# Shaping a minibinder against an archease domain

An arginine, long and positively charged, stands on a strand of the target beside a patch of aromatic and aliphatic side chains. The target is an archease domain-containing protein from unclassified Candidatus Omnitrophota, and the sequence shown may be just one domain of it.

Target sequence: MASRGYETFDHTADIGIRAWGGEFSEVFEEAAKALFSVIVDLETVTPRKQRSLEVSRDSGEELFLAWLKELLYVFDTERLVLCEFKVLDLSPTKLTAEVRGEPLDNKKHGLGREVKAVTHHQFKLVRDSSRYMAEVILDI

Starting minibinder, 75 residues long: GISVEIEEEEEDGEKVLYIKIKSDSDDADELISALFDAIDDYEEESDEEYYVIGWRYKKEKKDGVYYLYAKVYPR

Structure prediction before any mutation:
Amino acid sequence: MASRGYETFDHTADIGIRAWGGEFSEVFEEAAKALFSVIVDLETVTPRKQRSLEVSRDSGEELFLAWLKELLYVFDTERLVLCEFKVLDLSPTKLTAEVRGEPLDNKKHGLGREVKAVTHHQFKLVRDSSRYMAEVILDI
Amino acid sequence: GISVEIEEEEEDGEKVLYIKIKSDSDDADELISALFDAIDDYEEESDEEYYVIGWRYKKEKKDGVYYLYAKVYPR
């Protein structure tokens, strides 16, 4: 299958994330990495603490955005910086996952930008060859 | 099985597609793959490229039938 990955891009005063993979579940995983790459230097995060997550929504767009919003909520409320994301089950309306990271440590972690919200603005999904790609705009 | 219906509309001088995927499987990877297979076939026929802004899912309980509805725009 094709490679997987993520990147960020400038979008006016905000930041966009772009994620891709050979399977749709991989796009969820890479988008989560992209989100946290904006928040923290991922290389400084040790995946020593695990959280289980379950997210449900009525549409695929809402499910994808809710996944990222839930991850942001975990960071904002629990101060848990995440660096590994594994989608265990994915249906059109439900996702279960295991994520890993550690408590935020200002001495260890290189903090990046504050992400205020994951927006529904300009969500896009394309396929090129055998690779899916999604774009999401983050409000910073 | 999987079945596909495509309806063309015009918005602001651009051709927009409404695609409906009907399947007996609720596997997200399978449904999304079918959507993009349909787009690939249409692109080959039309020489245009498209992208998906979003999709909606509907599950009907009888016979385990699942629907994915997508609105697809030219790139």

That arginine is Arg127, and the patch includes the target's Phe24, Leu125 and Tyr132. The binder meets this surface with its first helix and third strand. All structures and binding outcomes here are computed, not measured.

## The helix and strand at the hydrophobic patch

Would F36W make the binder better? Probably not; it looks worse than the starting design. Phe36, on the binder's helix, rests against the target's Leu125, Val126, Arg127 and Tyr132, with a backbone hydrogen bond to Arg127. With tryptophan, no reliable complex is predicted. The larger ring system may not fit this space, and Phe36 stays.

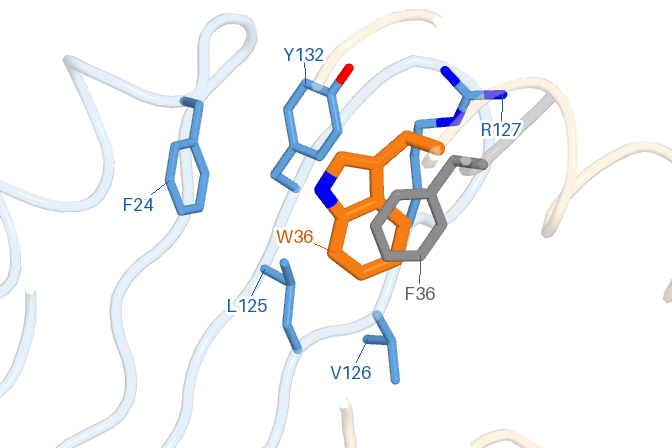
F36W, overlaid on the earlier design's pose, with the old side chain gray, the new one orange and the target's Phe24, Leu125, Val126, Arg127 and Tyr132 blue. Here and below, any dashes link polar atoms that lie close in one sampled model; some don't hold up in repeat predictions, and the text doesn't count them.

Does binding rise after W55H? No, it is predicted to stay about flat. Trp55, on the binder's strand, touches the target's Phe24, Gly60, Phe123 and Leu125. The smaller, more polar histidine keeps Gly60 and picks up Glu61 but leaves the hydrophobic residues behind. The contacts do not explain why this costs so little. The swap is not kept.

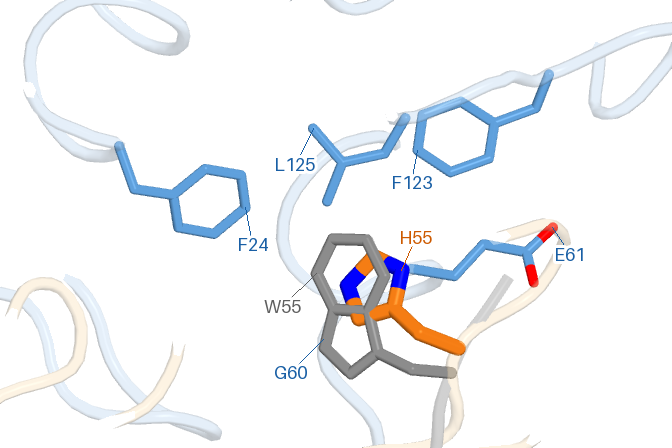
W55H beside the target's Phe24, Gly60, Glu61, Phe123 and Leu125.

Does binding get worse or better with A28Q/D29E/W55S? Worse, according to the prediction. In the starting helix, Ala28 touches the target's Leu90 and Ser91, while Asp29 hydrogen-bonds to the target backbone at Phe24 and Ser25, close to the similarly charged Glu23. The candidate cannot be placed with confidence. Serine has little to offer where Trp55 lay, but any of these swaps could be responsible.

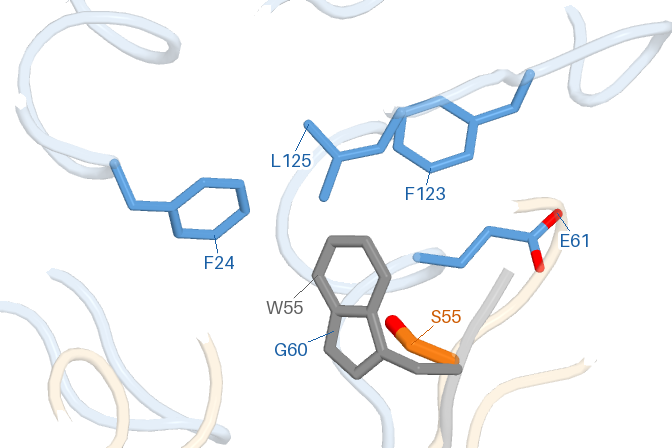
W55S, overlaid on the earlier pose, with the target's Phe24, Gly60, Glu61, Phe123 and Leu125.

Is F36Y an improvement or a regression over the best design so far? A predicted regression. Tyrosine adds only a hydroxyl to the ring that lies against the target's Leu125 and Tyr132, yet the binding arrangement becomes uncertain. The hydroxyl may lack room, or be buried without a hydrogen-bonding partner.

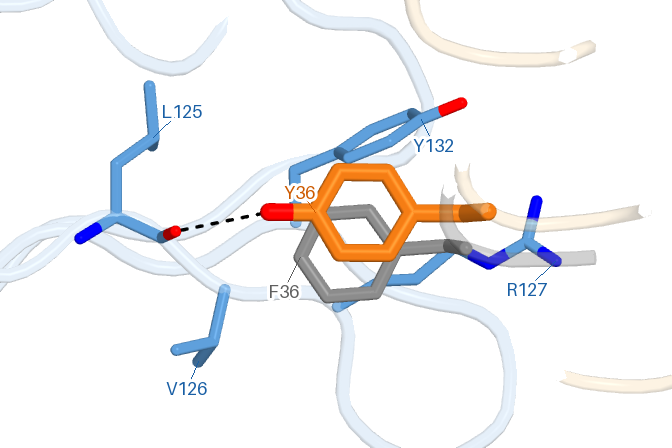
F36Y beside the target's Leu125, Val126, Arg127 and Tyr132.

Would L31A/I32L/D37A make the binder better? Probably not; it looks worse. Along the binder's helix, Leu31 touches the target's Pro92, Ile32 meets its Phe24 and Tyr132, and Asp37 forms a salt bridge with its Arg127. The candidate trims one side chain, reshapes another and removes a charge, and no dependable complex emerges. These effects cannot be separated.

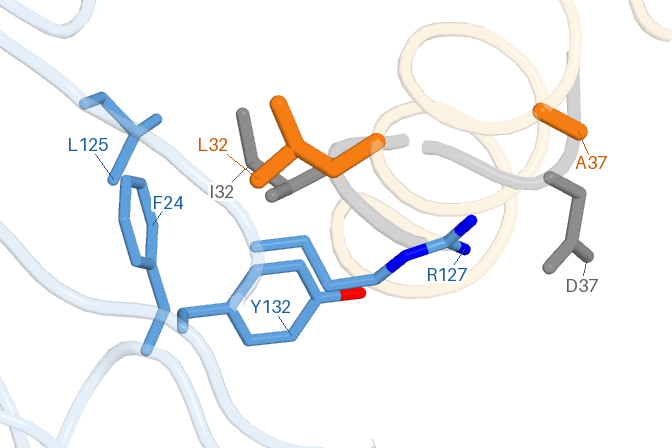
I32L/D37A with the target's Phe24, Leu125, Arg127 and Tyr132.

Does binding rise after F36I? No, it is expected to fall. Isoleucine is hydrophobic too, but the model no longer settles on a placement for the binder. Together with the tryptophan and tyrosine results, this suggests that the target surface around Leu125 and Tyr132 suits a flat, nonpolar ring of phenylalanine's size. The starting design remains the best design so far.

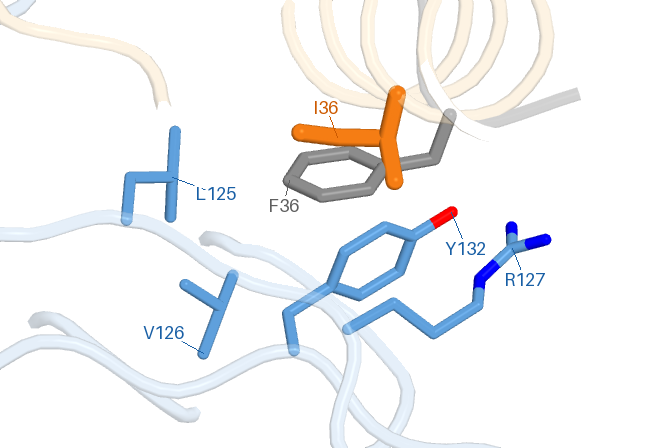
F36I beside the target's Leu125, Val126, Arg127 and Tyr132.

## Along the helix, between the target's Arg127 and Pro92

Does binding get worse or better with D40E? Far better, the prediction says. Asp40 on the binder's helix already forms a salt bridge with the target's Arg127, and glutamate keeps it with a side chain one carbon longer. Elsewhere, the binder's Ser33 gains a hydrogen bond to Arg127, and its Trp55 gains a backbone hydrogen bond to the target's Glu61.

Some contacts go: the binder's Ala28 leaves the target's Leu90, Asp29 loses its bond to the target's Phe24 backbone, and Phe36 loses its backbone bond to Arg127. The extra reach may let the binder settle differently while holding the charge pair. D40E is carried forward.

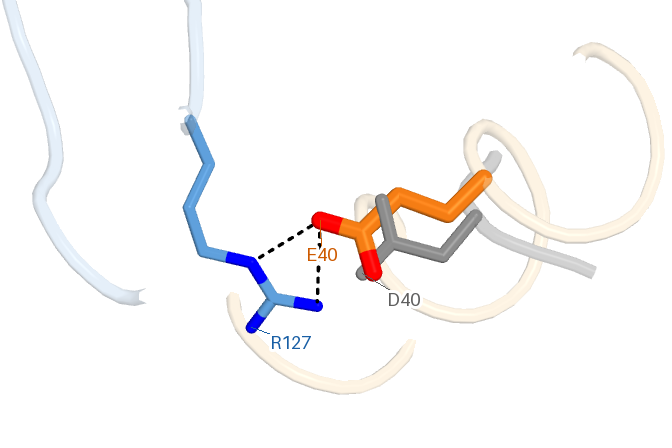
D40E beside the target's Arg127.

Is A28M an improvement or a regression? A predicted improvement. In the best design so far, the binder's Ala28 touches only the target's Pro92. Methionine also reaches the target's Phe24, Leu90 and Ser91, and the binder's Tyr57 regains contact with the target's Thr93. A long, flexible, nonpolar side chain seems to fill space that alanine leaves open. A28M is kept alongside D40E.

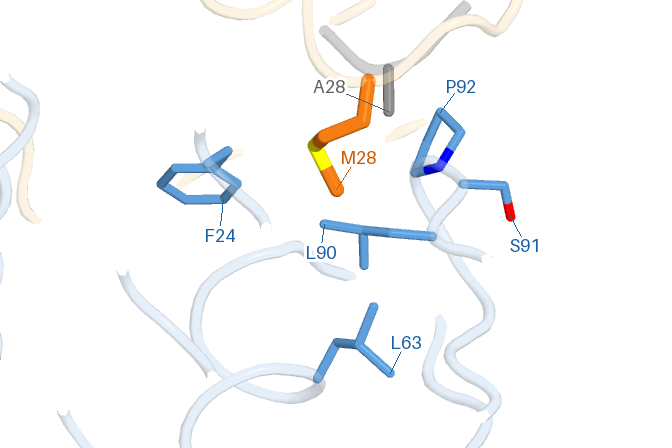
A28M among the target's Phe24, Leu63, Leu90, Ser91 and Pro92.

Would M28F make the binder better? Probably not; it looks about unchanged. Phenylalanine keeps the target's Phe24 and Pro92 but gives up Leu90 and Ser91, and the binder's Tyr57 parts from Thr93. The ring's broad hydrophobic face may offset those losses, so this spot appears to accept more than one large nonpolar shape. Met28 stays.

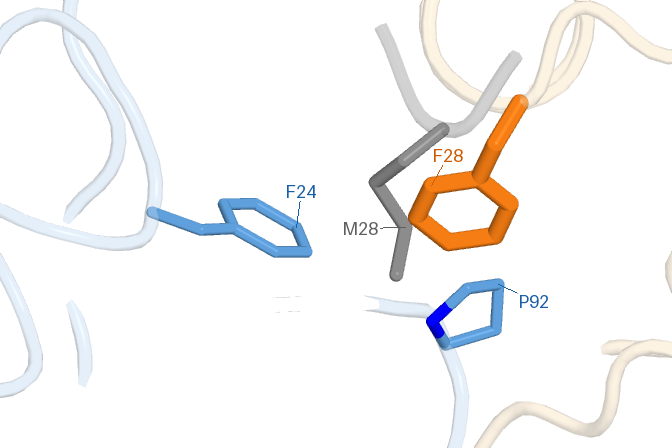
M28F, with the old binder overlaid on the new pose, beside the target's Phe24 and Pro92.

Does binding rise after S33D? No, it is predicted to fall sharply. Ser33 on the binder's helix hydrogen-bonds to the target's Arg127. Aspartate makes a salt bridge there and adds a hydrogen bond to the target's Tyr132, so the contacts alone do not explain the drop. With the binder's Asp37 and Glu40 already at that arginine, another acid may bring repulsion, or shed its water at too high a cost. Ser33 stays.

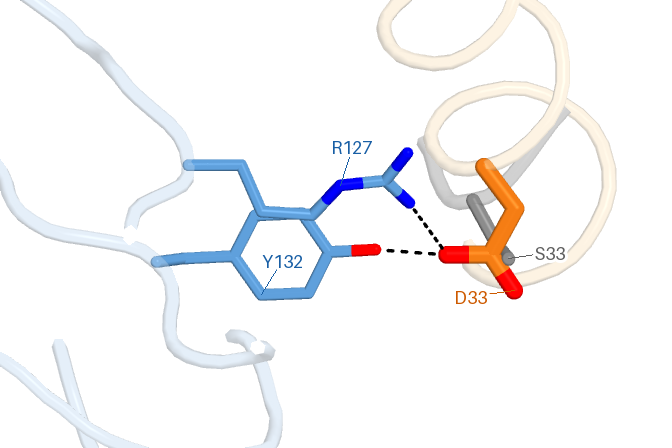
S33D beside the target's Arg127 and Tyr132.

## Around the target's Phe24 and Leu125

Does binding get worse or better with D24S/I32M/I53V? Most likely neither; the computed result is about level. The binder's loop position 24 has no lasting contact with the target in either form, and its strand position 53 only grazes the target's Glu61 and Phe123 before and after. On the helix, Met32 keeps the target's Phe24 but loses Tyr132. The candidate is set aside.

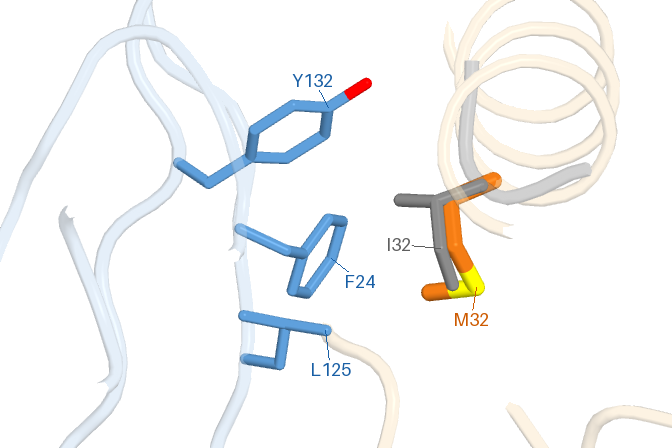
I32M beside the target's Phe24, Leu125 and Tyr132.

Is M28A/V52F/W55F an improvement or a regression? A large regression, as modelled, with no trustworthy placement on the target. The binder's Val52 pairs backbone to backbone with the target's Leu125 and also nestles against it, and Trp55 now pairs with the target's Gly60 backbone besides covering the hydrophobic patch. Phenylalanine might crowd position 52 and underfill position 55. M28A also undoes an earlier gain, so no single swap can be blamed.

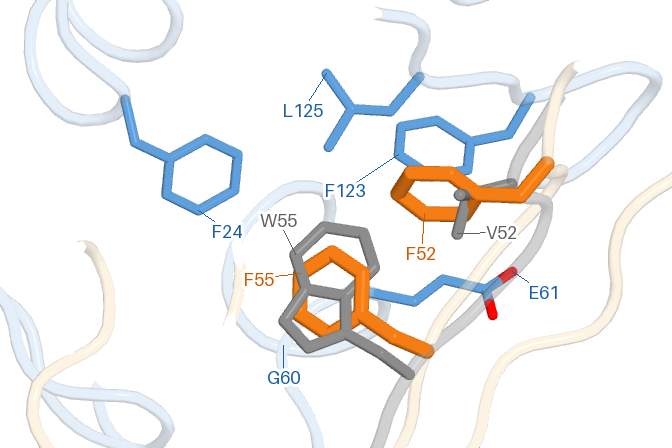
V52F/W55F with the target's Phe24, Gly60, Glu61, Phe123 and Leu125.

Would D29S/F36H/Y51F make the binder better? Probably not; it looks far worse, and no clear binding arrangement is predicted. The swaps remove a negative charge near the target's Glu23, put a polar ring where Phe36 meets the target's Leu125 and Tyr132, and take the hydroxyl from the strand tyrosine touching the target's Lys124. Earlier results at position 36 make histidine a suspect, though it is not tested alone.

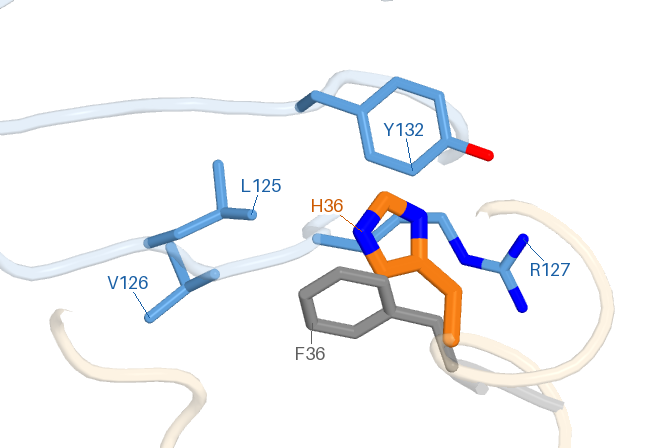
F36H, overlaid on the earlier pose, with the target's Leu125, Val126, Arg127 and Tyr132.

Does binding rise after D29Q/I53V/G54S? Yes, it is predicted to rise. The binder's Asp29 sits near the target's Glu23, acid beside acid. Neutral glutamine removes that pairing and hydrogen-bonds to the target's Phe24 backbone and Tyr132. On the binder's strand, Ser54 rests against the target's Glu61, which glycine only brushed, while position 53 remains marginal. Charge relief and closer contact could both contribute, but neither is isolated. All three swaps are carried forward.

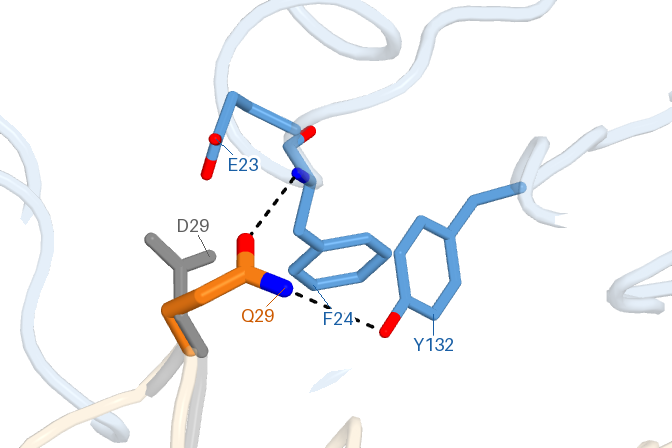
D29Q beside the target's Glu23, Phe24 and Tyr132.

Does binding get worse or better with V52A? Far worse, according to the prediction. Alanine keeps the backbone hydrogen bond to the target's Leu125 but loses valine's close fit against it. The binder's Ser33 also loses its bond to the target's Arg127, and Trp55 separates from the target's Glu61, while Gln29 comes to touch the target's Glu23. Strand pairing alone appears insufficient, and valine's side chain may help seat the whole interface. Val52 stays.

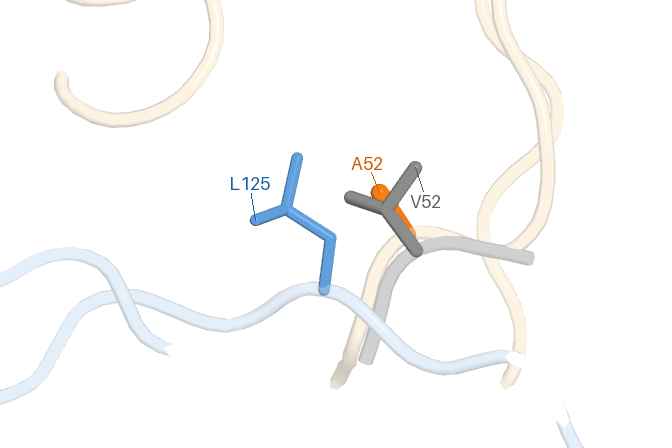
V52A beside the target's Leu125.

Is I32M alone an improvement or a regression? Neither; it is predicted to perform on par. The binder's Ile32 now touches the target's Phe24, Leu125 and Tyr132, and methionine retains only Phe24. The binder's Gln29, Trp55 and Tyr57 also lose their respective contacts with the target's Tyr132, Phe24 and Thr93. The contacts do not account for the level result, though it agrees with the earlier candidate containing I32M. Ile32 stays.

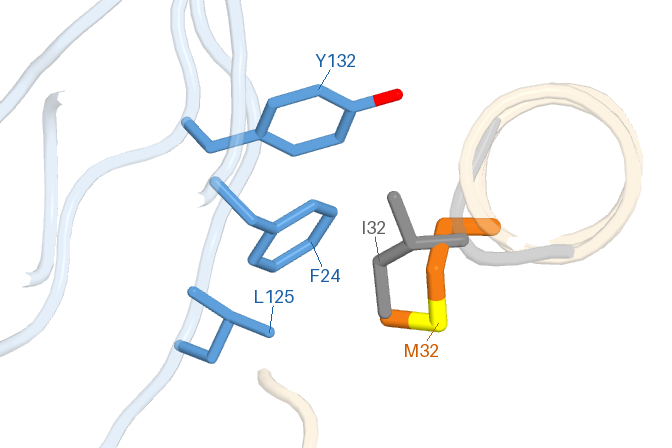
I32M with the target's Phe24, Leu125 and Tyr132.

## The whole interface

The best design overall is A28M/D29Q/D40E/I53V/G54S. It is predicted to bind far better than the starting design, and its interface is modelled with confidence.

Its sequence: GISVEIEEEEEDGEKVLYIKIKSDSDDMQELISALFDAIEDYEEESDEEYYVVSWRYKKEKKDGVYYLYAKVYPR

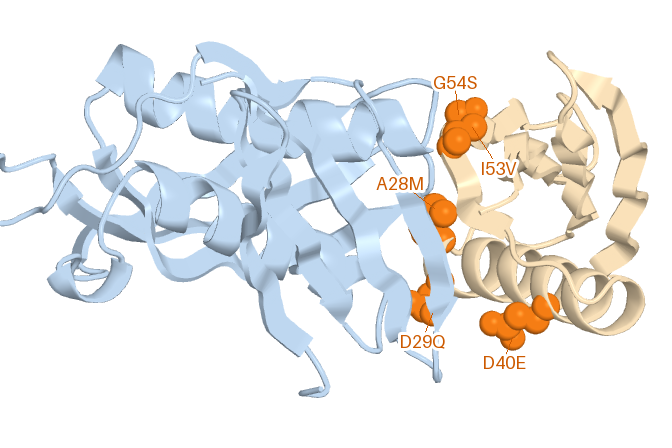
The whole final complex, with the target pale blue, the binder pale orange and side chains that differ from the start as orange spheres.

What does this target want from a binder? Around its Arg127, the predictions favor glutamate at binder position 40, alongside Asp37 and a small, neutral Ser33. On the hydrophobic patch, they favor phenylalanine at position 36 and valine at position 52, where the binder's strand pairs with the target's Leu125. Near the target's Phe24 and Pro92, they favor a large nonpolar side chain at position 28, either methionine or phenylalanine.

The binder's Gln29, Val53 and Ser54 are favored as a group, with the neutral glutamine offering hydrogen bonds near the target's Glu23. Its Ile32 and Trp55 cover more of the patch but allow some latitude, since methionine and histidine, respectively, come out about level.

The predictions argue against a larger, hydroxylated or branched aliphatic replacement for the binder's Phe36, against shrinking Val52, and against aspartate at position 33, however attractive its salt bridge looks.